The surface covered by this 76-residue minibinder was a mostly helical patch on a TetR-family transcriptional regulator from Micrococcales, where exposed aromatic rings lay among polar and charged side chains. All structures and binding outcomes described here came from computation, and none was measured.

Target sequence: MSKERILSTADARRSDVLSAATQAFGRTGYWGTNTTEIARDAGISQAYLYRLFANKEELFVAVIGEIHNLFRDEIDRILAETPREDALQALLSPSSTERTGGSDAGKVLLHASAASNVEPIGVAVRQCYSDQADYLSSRGLNDEEIRSYFAWSQYANALRAAGIGADVEGGALQRLLPH

Starting binder: GLEDMTIEELKQLIKKLEDQIKKYVDIIEELEEQIEEGDSPKLEEQLKIAQQILSILINMNQRAYYEKYLKEALEQ

Predicted structure:
Amino acid sequence: MSKERILSTADARRSDVLSAATQAFGRTGYWGTNTTEIARDAGISQAYLYRLFANKEELFVAVIGEIHNLFRDEIDRILAETPREDALQALLSPSSTERTGGSDAGKVLLHASAASNVEPIGVAVRQCYSDQADYLSSRGLNDEEIRSYFAWSQYANALRAAGIGADVEGGALQRLLPH
Amino acid sequence: GLEDMTIEELKQLIKKLEDQIKKYVDIIEELEEQIEEGDSPKLEEQLKIAQQILSILINMNQRAYYEKYLKEALEQ
Repeated sequence: MSKERILSTADARRSDVLSAATQAFGRTGYWGTNTTEIARDAGISQAYLYRLFANKEELFVAVIGEIHNLFRDEIDRILAETPREDALQALLSPSSTERTGGSDAGKVLLHASAASNVEPIGVAVRQCYSDQADYLSSRGLNDEEIRSYFAWSQYANALRAAGIGADVEGGALQRLLPH
Repeated sequence: GLEDMTIEELKQLIKKLEDQIKKYVDIIEELEEQIEEGDSPKLEEQLKIAQQILSILINMNQRAYYEKYLKEALEQ
């Protein structure tokens, strides 16, 4: 077995923790998630986890920031590869969803909005919304396009959180699916 | 219990718990370094005890945060 995994940068290690945390918080939300499970899923001790993040609030805020970074990268990628008139639809596609953390990331964003009365979480959520809106504007989207992106993104997240996906059977629920 | 504490008392408890968490993270790291230099059953037992204490502190800290935010929500 190569020792190259031991030589991973601190950023790679932190990224693994944030990925495990995203999955856990997506399942059980801010309140329901135990940091013991996050440490185990990331393959680290609780002591190491708390060296990286002083408390669960800081970890959750860091997860929000990581999801924001994934969205920024995807916006850049879509705007570089896709005609401007098609960019919004591309940003909302299933493949863009997978590249931005999938169902777990979407669920975290819903949990974060619902927990925004917790001041550090609320501050982080509002900052991410502000930064994303400004970034999309700087890349040429107008206000109506920006509002549409946020509205459709959260609608998709709500359906996923409710278990309403492509595999649902029955007519009424299928009317809600995009595509 | 925690449910009888005021928001200010809970803030003070959280601060104390986080100071203790940091202390035990340091203790565990020192024990891990000593084990790396030369393991022994005594060092392994001390590490296990420190890890158990850290786990208790983390649990108490999360419960204290929950109670504080619940009380803050009820004051709205």

In the binder's first helix, I21, V25 and I28 covered target A47, Y50 and R51, while D26 and E29 paired with that arginine and E18 reached target N55. In the second, L54 and I58 gathered around target Q46, and Q62, Y65, Y66 and Y69 extended the interface toward target T35, E57 and W31. This design served as the first lead.

Trial 1 made Q62E+Y66D+Y69N in the second helix. Q62 had hydrogen-bonded to target T35, both tyrosines had rested on target W31, and Y69 had also met target E57 and V118. Predicted binding was unchanged, so the lead stayed. E62 added contacts with target N34 and the T35 backbone, D66 paired with target K56, and N69 bonded to target Y30 and E57. These polar gains may have offset the loss of two rings.

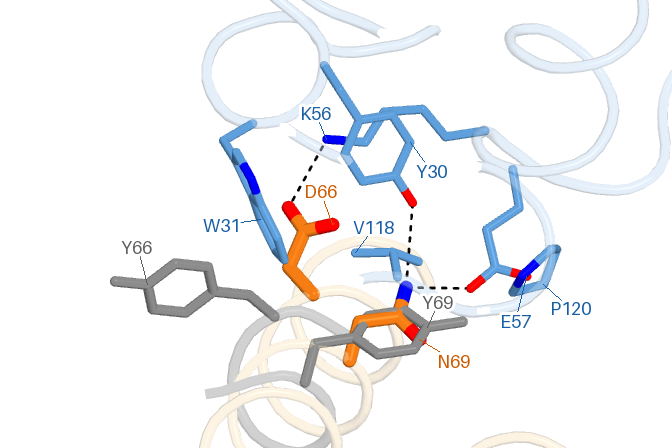
Y69N and Y66D are shown near target Y30, W31, K56 and E57, with old side chains gray, new ones orange and target residues blue. Only one of the repeated predictions is pictured each time, with dashes for its possible hydrogen bonds; only those that persist from model to model count as bonds in the text.

Trial 2 tried D19A+L74A, one swap in each helix, at positions with no lasting target contact. The variant ranked higher and became the current lead. Neither alanine engaged the target, and binder Y69 lost its hydrogen bond to target E57, so the contacts did not explain the gain.

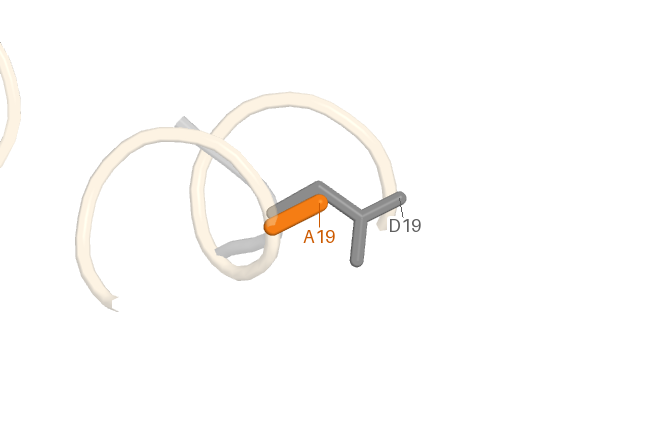
D19A is shown, with no target residue near enough to draw.

Trial 3 brought Q62V+Y65K into that lead, where Q62 had hydrogen-bonded to target T35 and Y50, and Y65 had bonded to target N55 and leaned on E57. Predicted binding was sharply reduced. K65 formed a salt bridge with target E57, but V62 only grazed the surface. A valine side chain cannot hydrogen-bond, which probably contributed, as may the loss of the bonds to target N55.

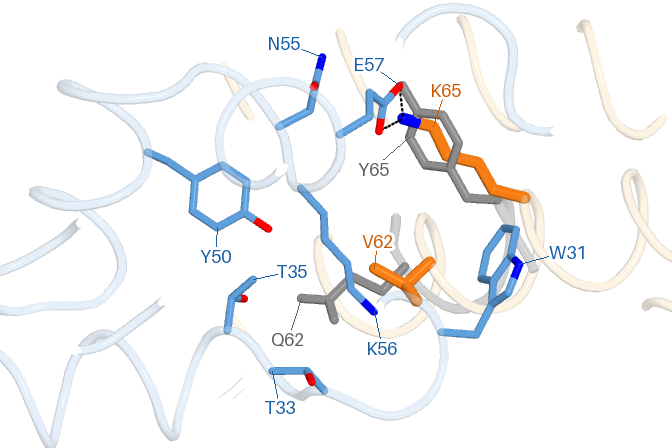
Y65K and Q62V appear with target W31, T35, Y50, N55, K56 and E57.

In trial 4, E18Y+E29D+Y69I altered, respectively, a hydrogen bond to target N55, a salt bridge to target R51 and a ring lying on target W31 and V118. The design ranked far lower and could not be placed reliably on the target. The shorter aspartate may have struggled to reach the arginine, but no swap could be singled out.

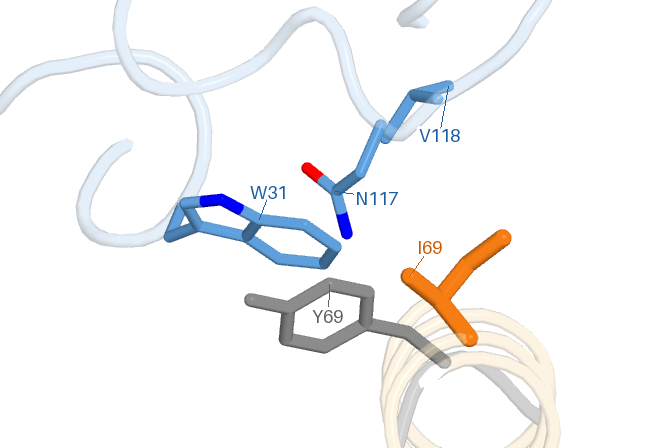
Y69I is drawn beside target W31, N117 and V118.

Trial 5, I21S+I28V, shortened two first-helix isoleucines that had sat against target Y50 and A47. The pair was expected to reduce affinity greatly. Both smaller residues kept their partners, yet binder I58 left target Y50, and binder E18 and Y65 lost their bonds to target N55. Less hydrophobic bulk may have let the helices shift, despite new contacts elsewhere.

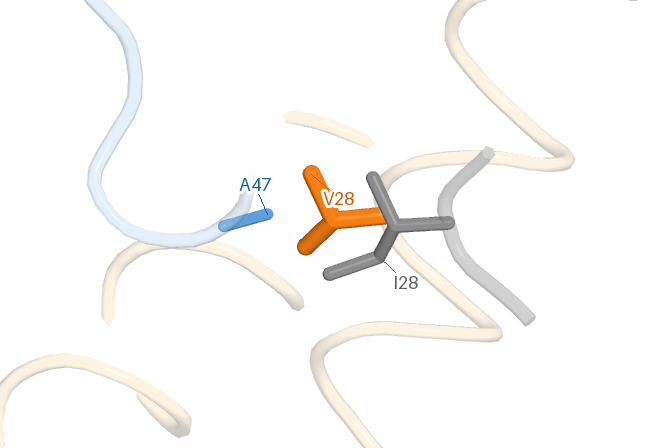
I28V is shown next to target A47.

Trial 6 combined L54M+N61D+Y69F. L54 had touched target Q46 and A47, N61 had brushed target N55, and Y69 had covered target W31 and V118. Predicted binding was essentially unchanged, and the swaps were not kept. M54 and F69 preserved the old contacts and added target Y50 and N117, respectively. Similar hydrophobic side chains seemed acceptable, and the hydroxyl of Y69 dispensable.

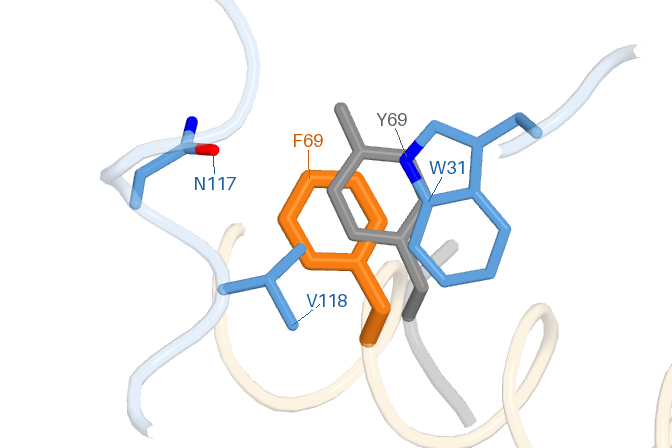
Y69F appears among target W31, N117 and V118.

With Q62L+Y65H, trial 7 replaced the glutamine bonded to target T35 and Y50 and the tyrosine at target N55 and E57. It ranked lower than the current lead. L62 settled against target K56, while H65 made only glancing contact. Leucine offered roughly the size of glutamine without its polar tip, again suggesting that this site favored hydrogen bonding.

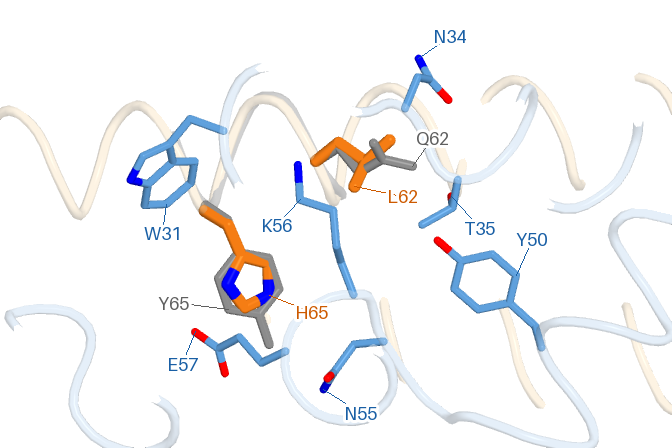
Q62L and Y65H are drawn with target T35, Y50, N55, K56 and E57.

Trial 8 introduced I21Y+E29Q+I58M. Both isoleucines had pressed on target Y50, I58 had also met target Q46, and E29 had paired with target R51. Predicted binding was much reduced, and no dependable arrangement of the complex emerged. Crowding around the target tyrosine and removal of the charge facing the arginine were both plausible causes.

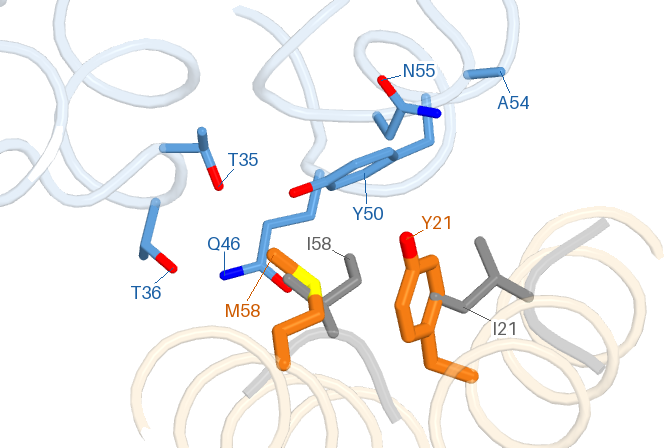
I58M and I21Y are shown near target T35, Q46, Y50 and N55.

Trial 9 made Q12E+Y65K+E72K, of which only Y65 had consistently touched the target, at N55 and E57. The combination was expected to reduce affinity. K65 again formed a salt bridge with target E57, while both binder positions 18 and 65 lost their hydrogen bonds to target N55. The new charge pair apparently did not repay what was given up.

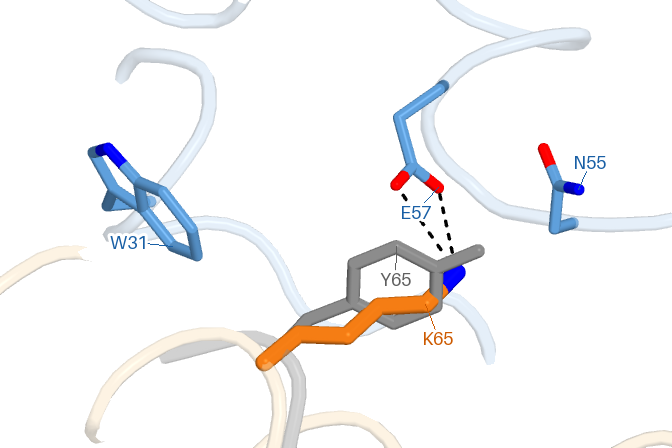
Y65K appears beside target W31, N55 and E57.

Trial 10, E18R+L54Y+Q62K, changed the residues that had met target N55, target Q46 and A47, and target T35 and Y50, in that order. It ranked far lower, with too uncertain a placement to read contacts from. Tyrosine may have been too bulky at position 54, or K62 may have been repelled by nearby target K56.

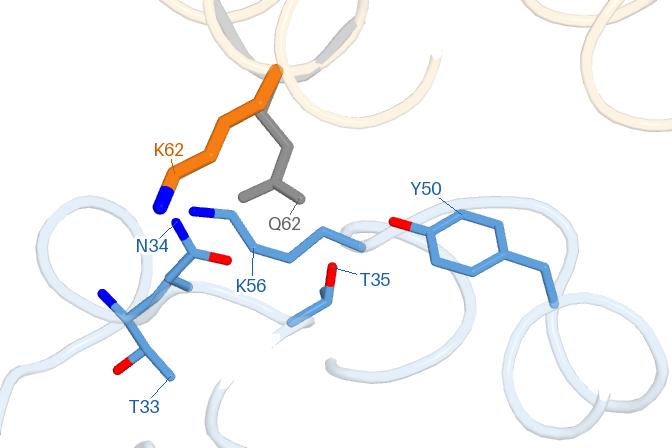
Q62K is overlaid on the earlier design's pose, near target N34, T35, Y50 and K56.

In trial 11, E18W+E29Y put aromatic rings in place of the first-helix glutamates that had engaged target N55 and R51. Predicted binding was heavily reduced. The binder found no convincing position, perhaps because large rings fitted poorly at these polar sites and tyrosine could not preserve the salt bridge.

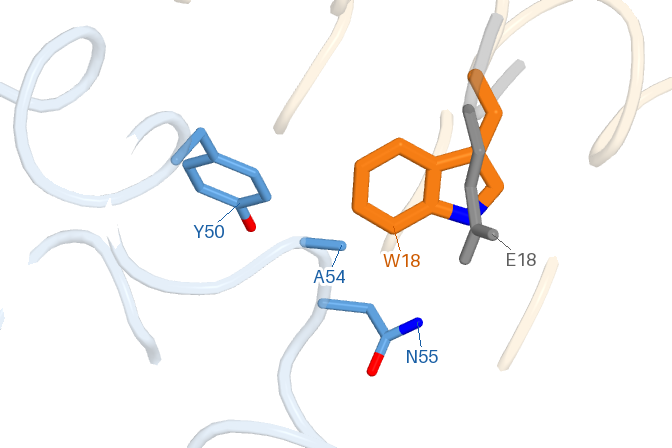
E18W is drawn with target Y50, A54 and N55.

Trial 12 applied I21V+I28A+L54E to the hydrophobic cluster that had covered target Y50, A47 and Q46. These swaps were expected to reduce affinity severely, and the modelled complex was unreliable. Trimming two side chains while placing a charge beside the target alanine probably weakened the nonpolar patch, since burying a carboxylate without a partner is costly.

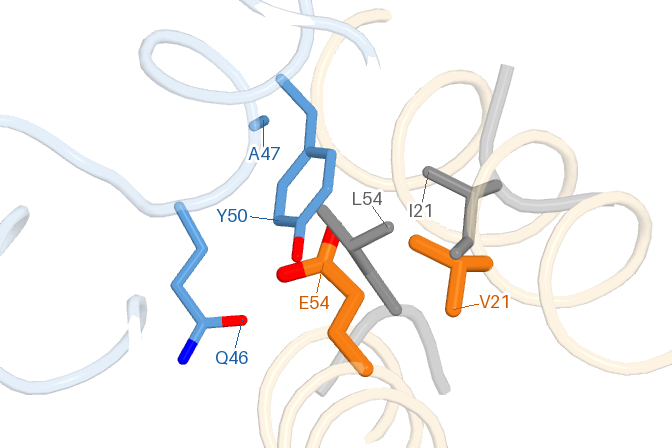
L54E and I21V are shown with target Q46, A47 and Y50.

Trial 13, I21F+S55Q, enlarged an isoleucine that had rested on target Y50 and a serine that had hydrogen-bonded to target Q46. The variant ranked far lower and yielded no trustworthy binding geometry. There may have been too little room for one or both larger side chains.

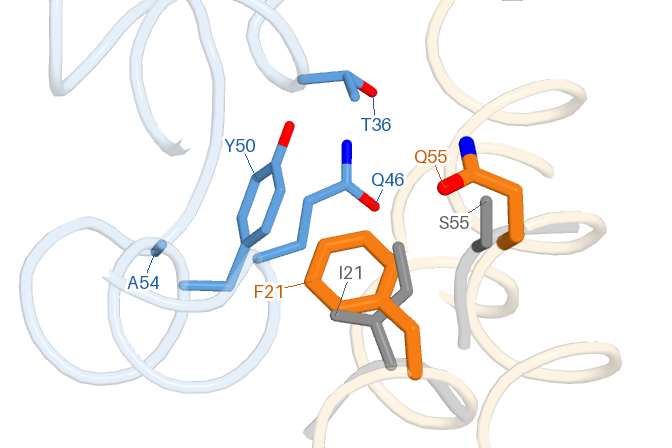
I21F and S55Q appear near target T36, Q46, Y50 and A54.

Trial 14 combined E18R+Q62E+Y65E. E18 and Y65 had both bonded to target N55, Y65 had also touched target E57, and Q62 had bonded to target T35 and Y50. Predicted binding was improved, making this the current lead. R18 lay against target N55 and formed a salt bridge with E57. E62 kept the glutamine's bonds and added the target's T35 backbone and N34 as partners. Together these gains probably outweighed placing E65 near the like charge of target E57. R18 and E62 had each appeared earlier without an overall gain, so the accompanying swaps seemed to matter.

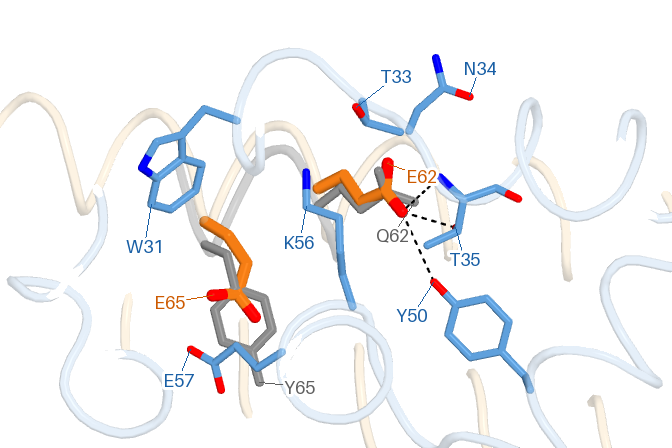
Q62E and Y65E are drawn among target W31, N34, T35, Y50, K56 and E57.

Trial 15 added Q12E+E65F to this lead. Q12 had made no regular target contact, and E65 had sat close to target E57. The design ranked lower. F65 removed the apparent repulsion and nestled against target W31, E57 and V118, so the contacts left the decline unexplained. Q12E, also present in trial 9, could not be excluded as a cause.

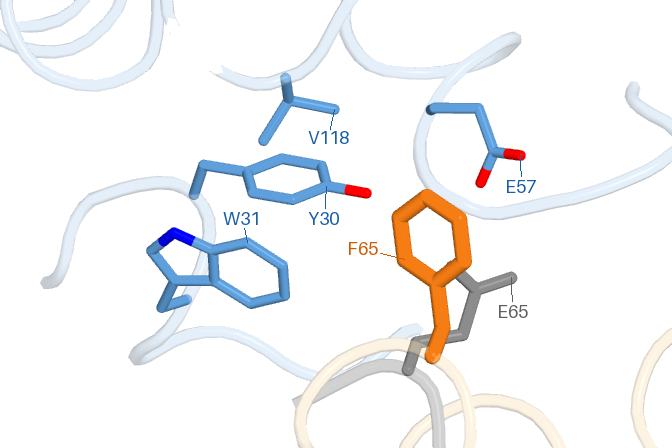
E65F is shown beside target Y30, W31, E57 and V118.

Trial 16, K22E+Q51E+E62M, changed two binder residues without steady partners, along with the glutamate held by target N34, T35 and Y50. Predicted binding was greatly reduced. E22 gained bonds to target Y50 and R51, and E51 skimmed target Q46, but M62 merely rested on target N34 and K56. Binder R18 and S55 also lost their bonds to target E57 and Q46. Losing the hydrogen bonds at position 62 was a likely contributor, as with valine and leucine.

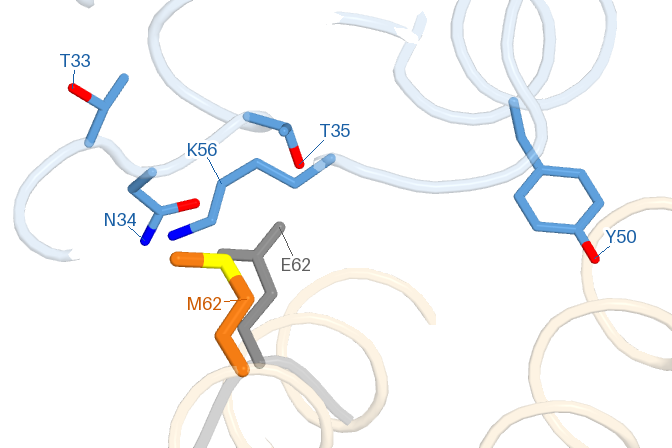
E62M appears with target N34, T35, Y50 and K56.

Trial 17 tried E37A+S40T+Y69H. E37 in the first helix and S40 in the loop had lacked stable target contacts, while Y69 had lain on target W31. The variant ranked about level, leaving the lead in place. H69 still covered that tryptophan and added a hydrogen bond to target N117, suggesting that another ring could serve here.

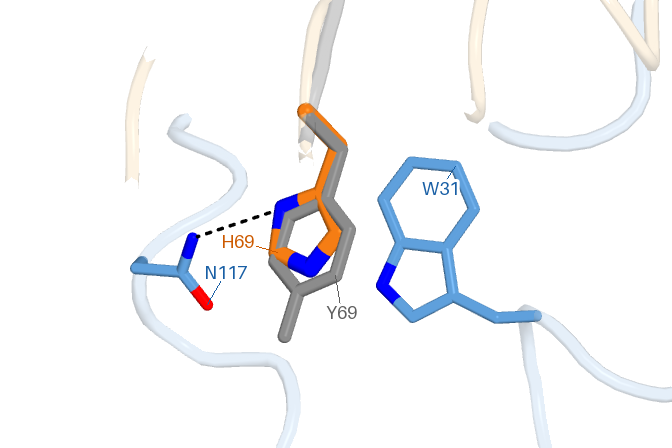
Y69H is drawn next to target W31 and N117.

In trial 18, V25I+S55A replaced a valine that had touched target R51 and the serine bonded to target Q46. The pair was expected to reduce affinity. I25 met target Y50 instead, and A55 scarcely reached the glutamine. The missing hydroxyl offered a simple explanation, although the altered packing may also have mattered.

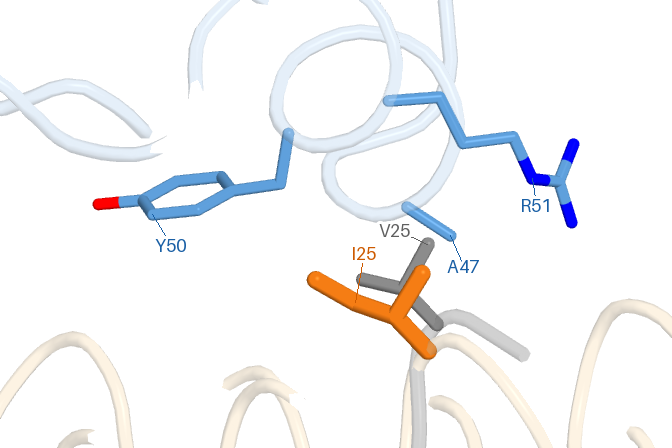
V25I is shown near target A47, Y50 and R51.

The best design overall came from trial 14 and carried E18R+D19A+Q62E+Y65E+L74A. It ranked far higher than the starting binder, and its interface was predicted with confidence.

Final binder: GLEDMTIEELKQLIKKLRAQIKKYVDIIEELEEQIEEGDSPKLEEQLKIAQQILSILINMNERAEYEKYLKEAAEQ

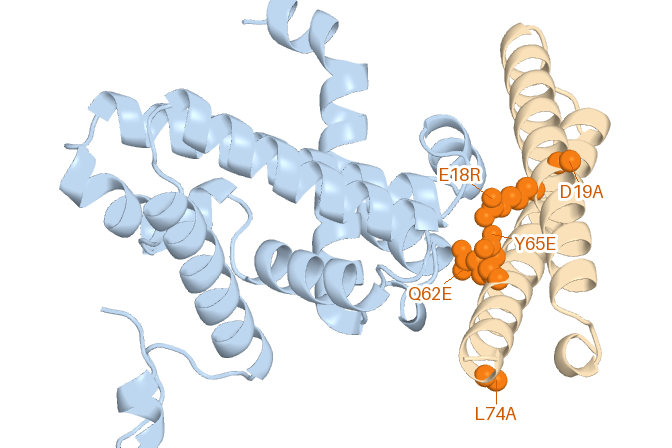
The whole final complex is shown with the target pale blue, the binder pale orange and side chains that differ from the start as orange spheres.

Taken together, the predictions favored a center of medium-sized aliphatic side chains at binder positions 21, 25, 28, 54 and 58, fitted over target Q46, A47, Y50 and R51. Around it they favored glutamate at 29 for target R51, serine at 55 for target Q46, and glutamate or glutamine at 62 for target T35 and Y50. Arginine at 18, reaching target E57, did best alongside E62 and E65. Binder Y66 and Y69 covered target W31, with position 69 tolerating several replacements.

The predictions disfavored designs that markedly shrank, enlarged or charged the hydrophobic center, replaced E29 or S55, or put a nonpolar residue or lysine at 62. Because every swap came with others, these preferences remained inferences. An added salt bridge or aromatic contact was not enough by itself to improve predicted binding, and the highest-ranked designs kept both the snug center and the hydrogen bonds beside it.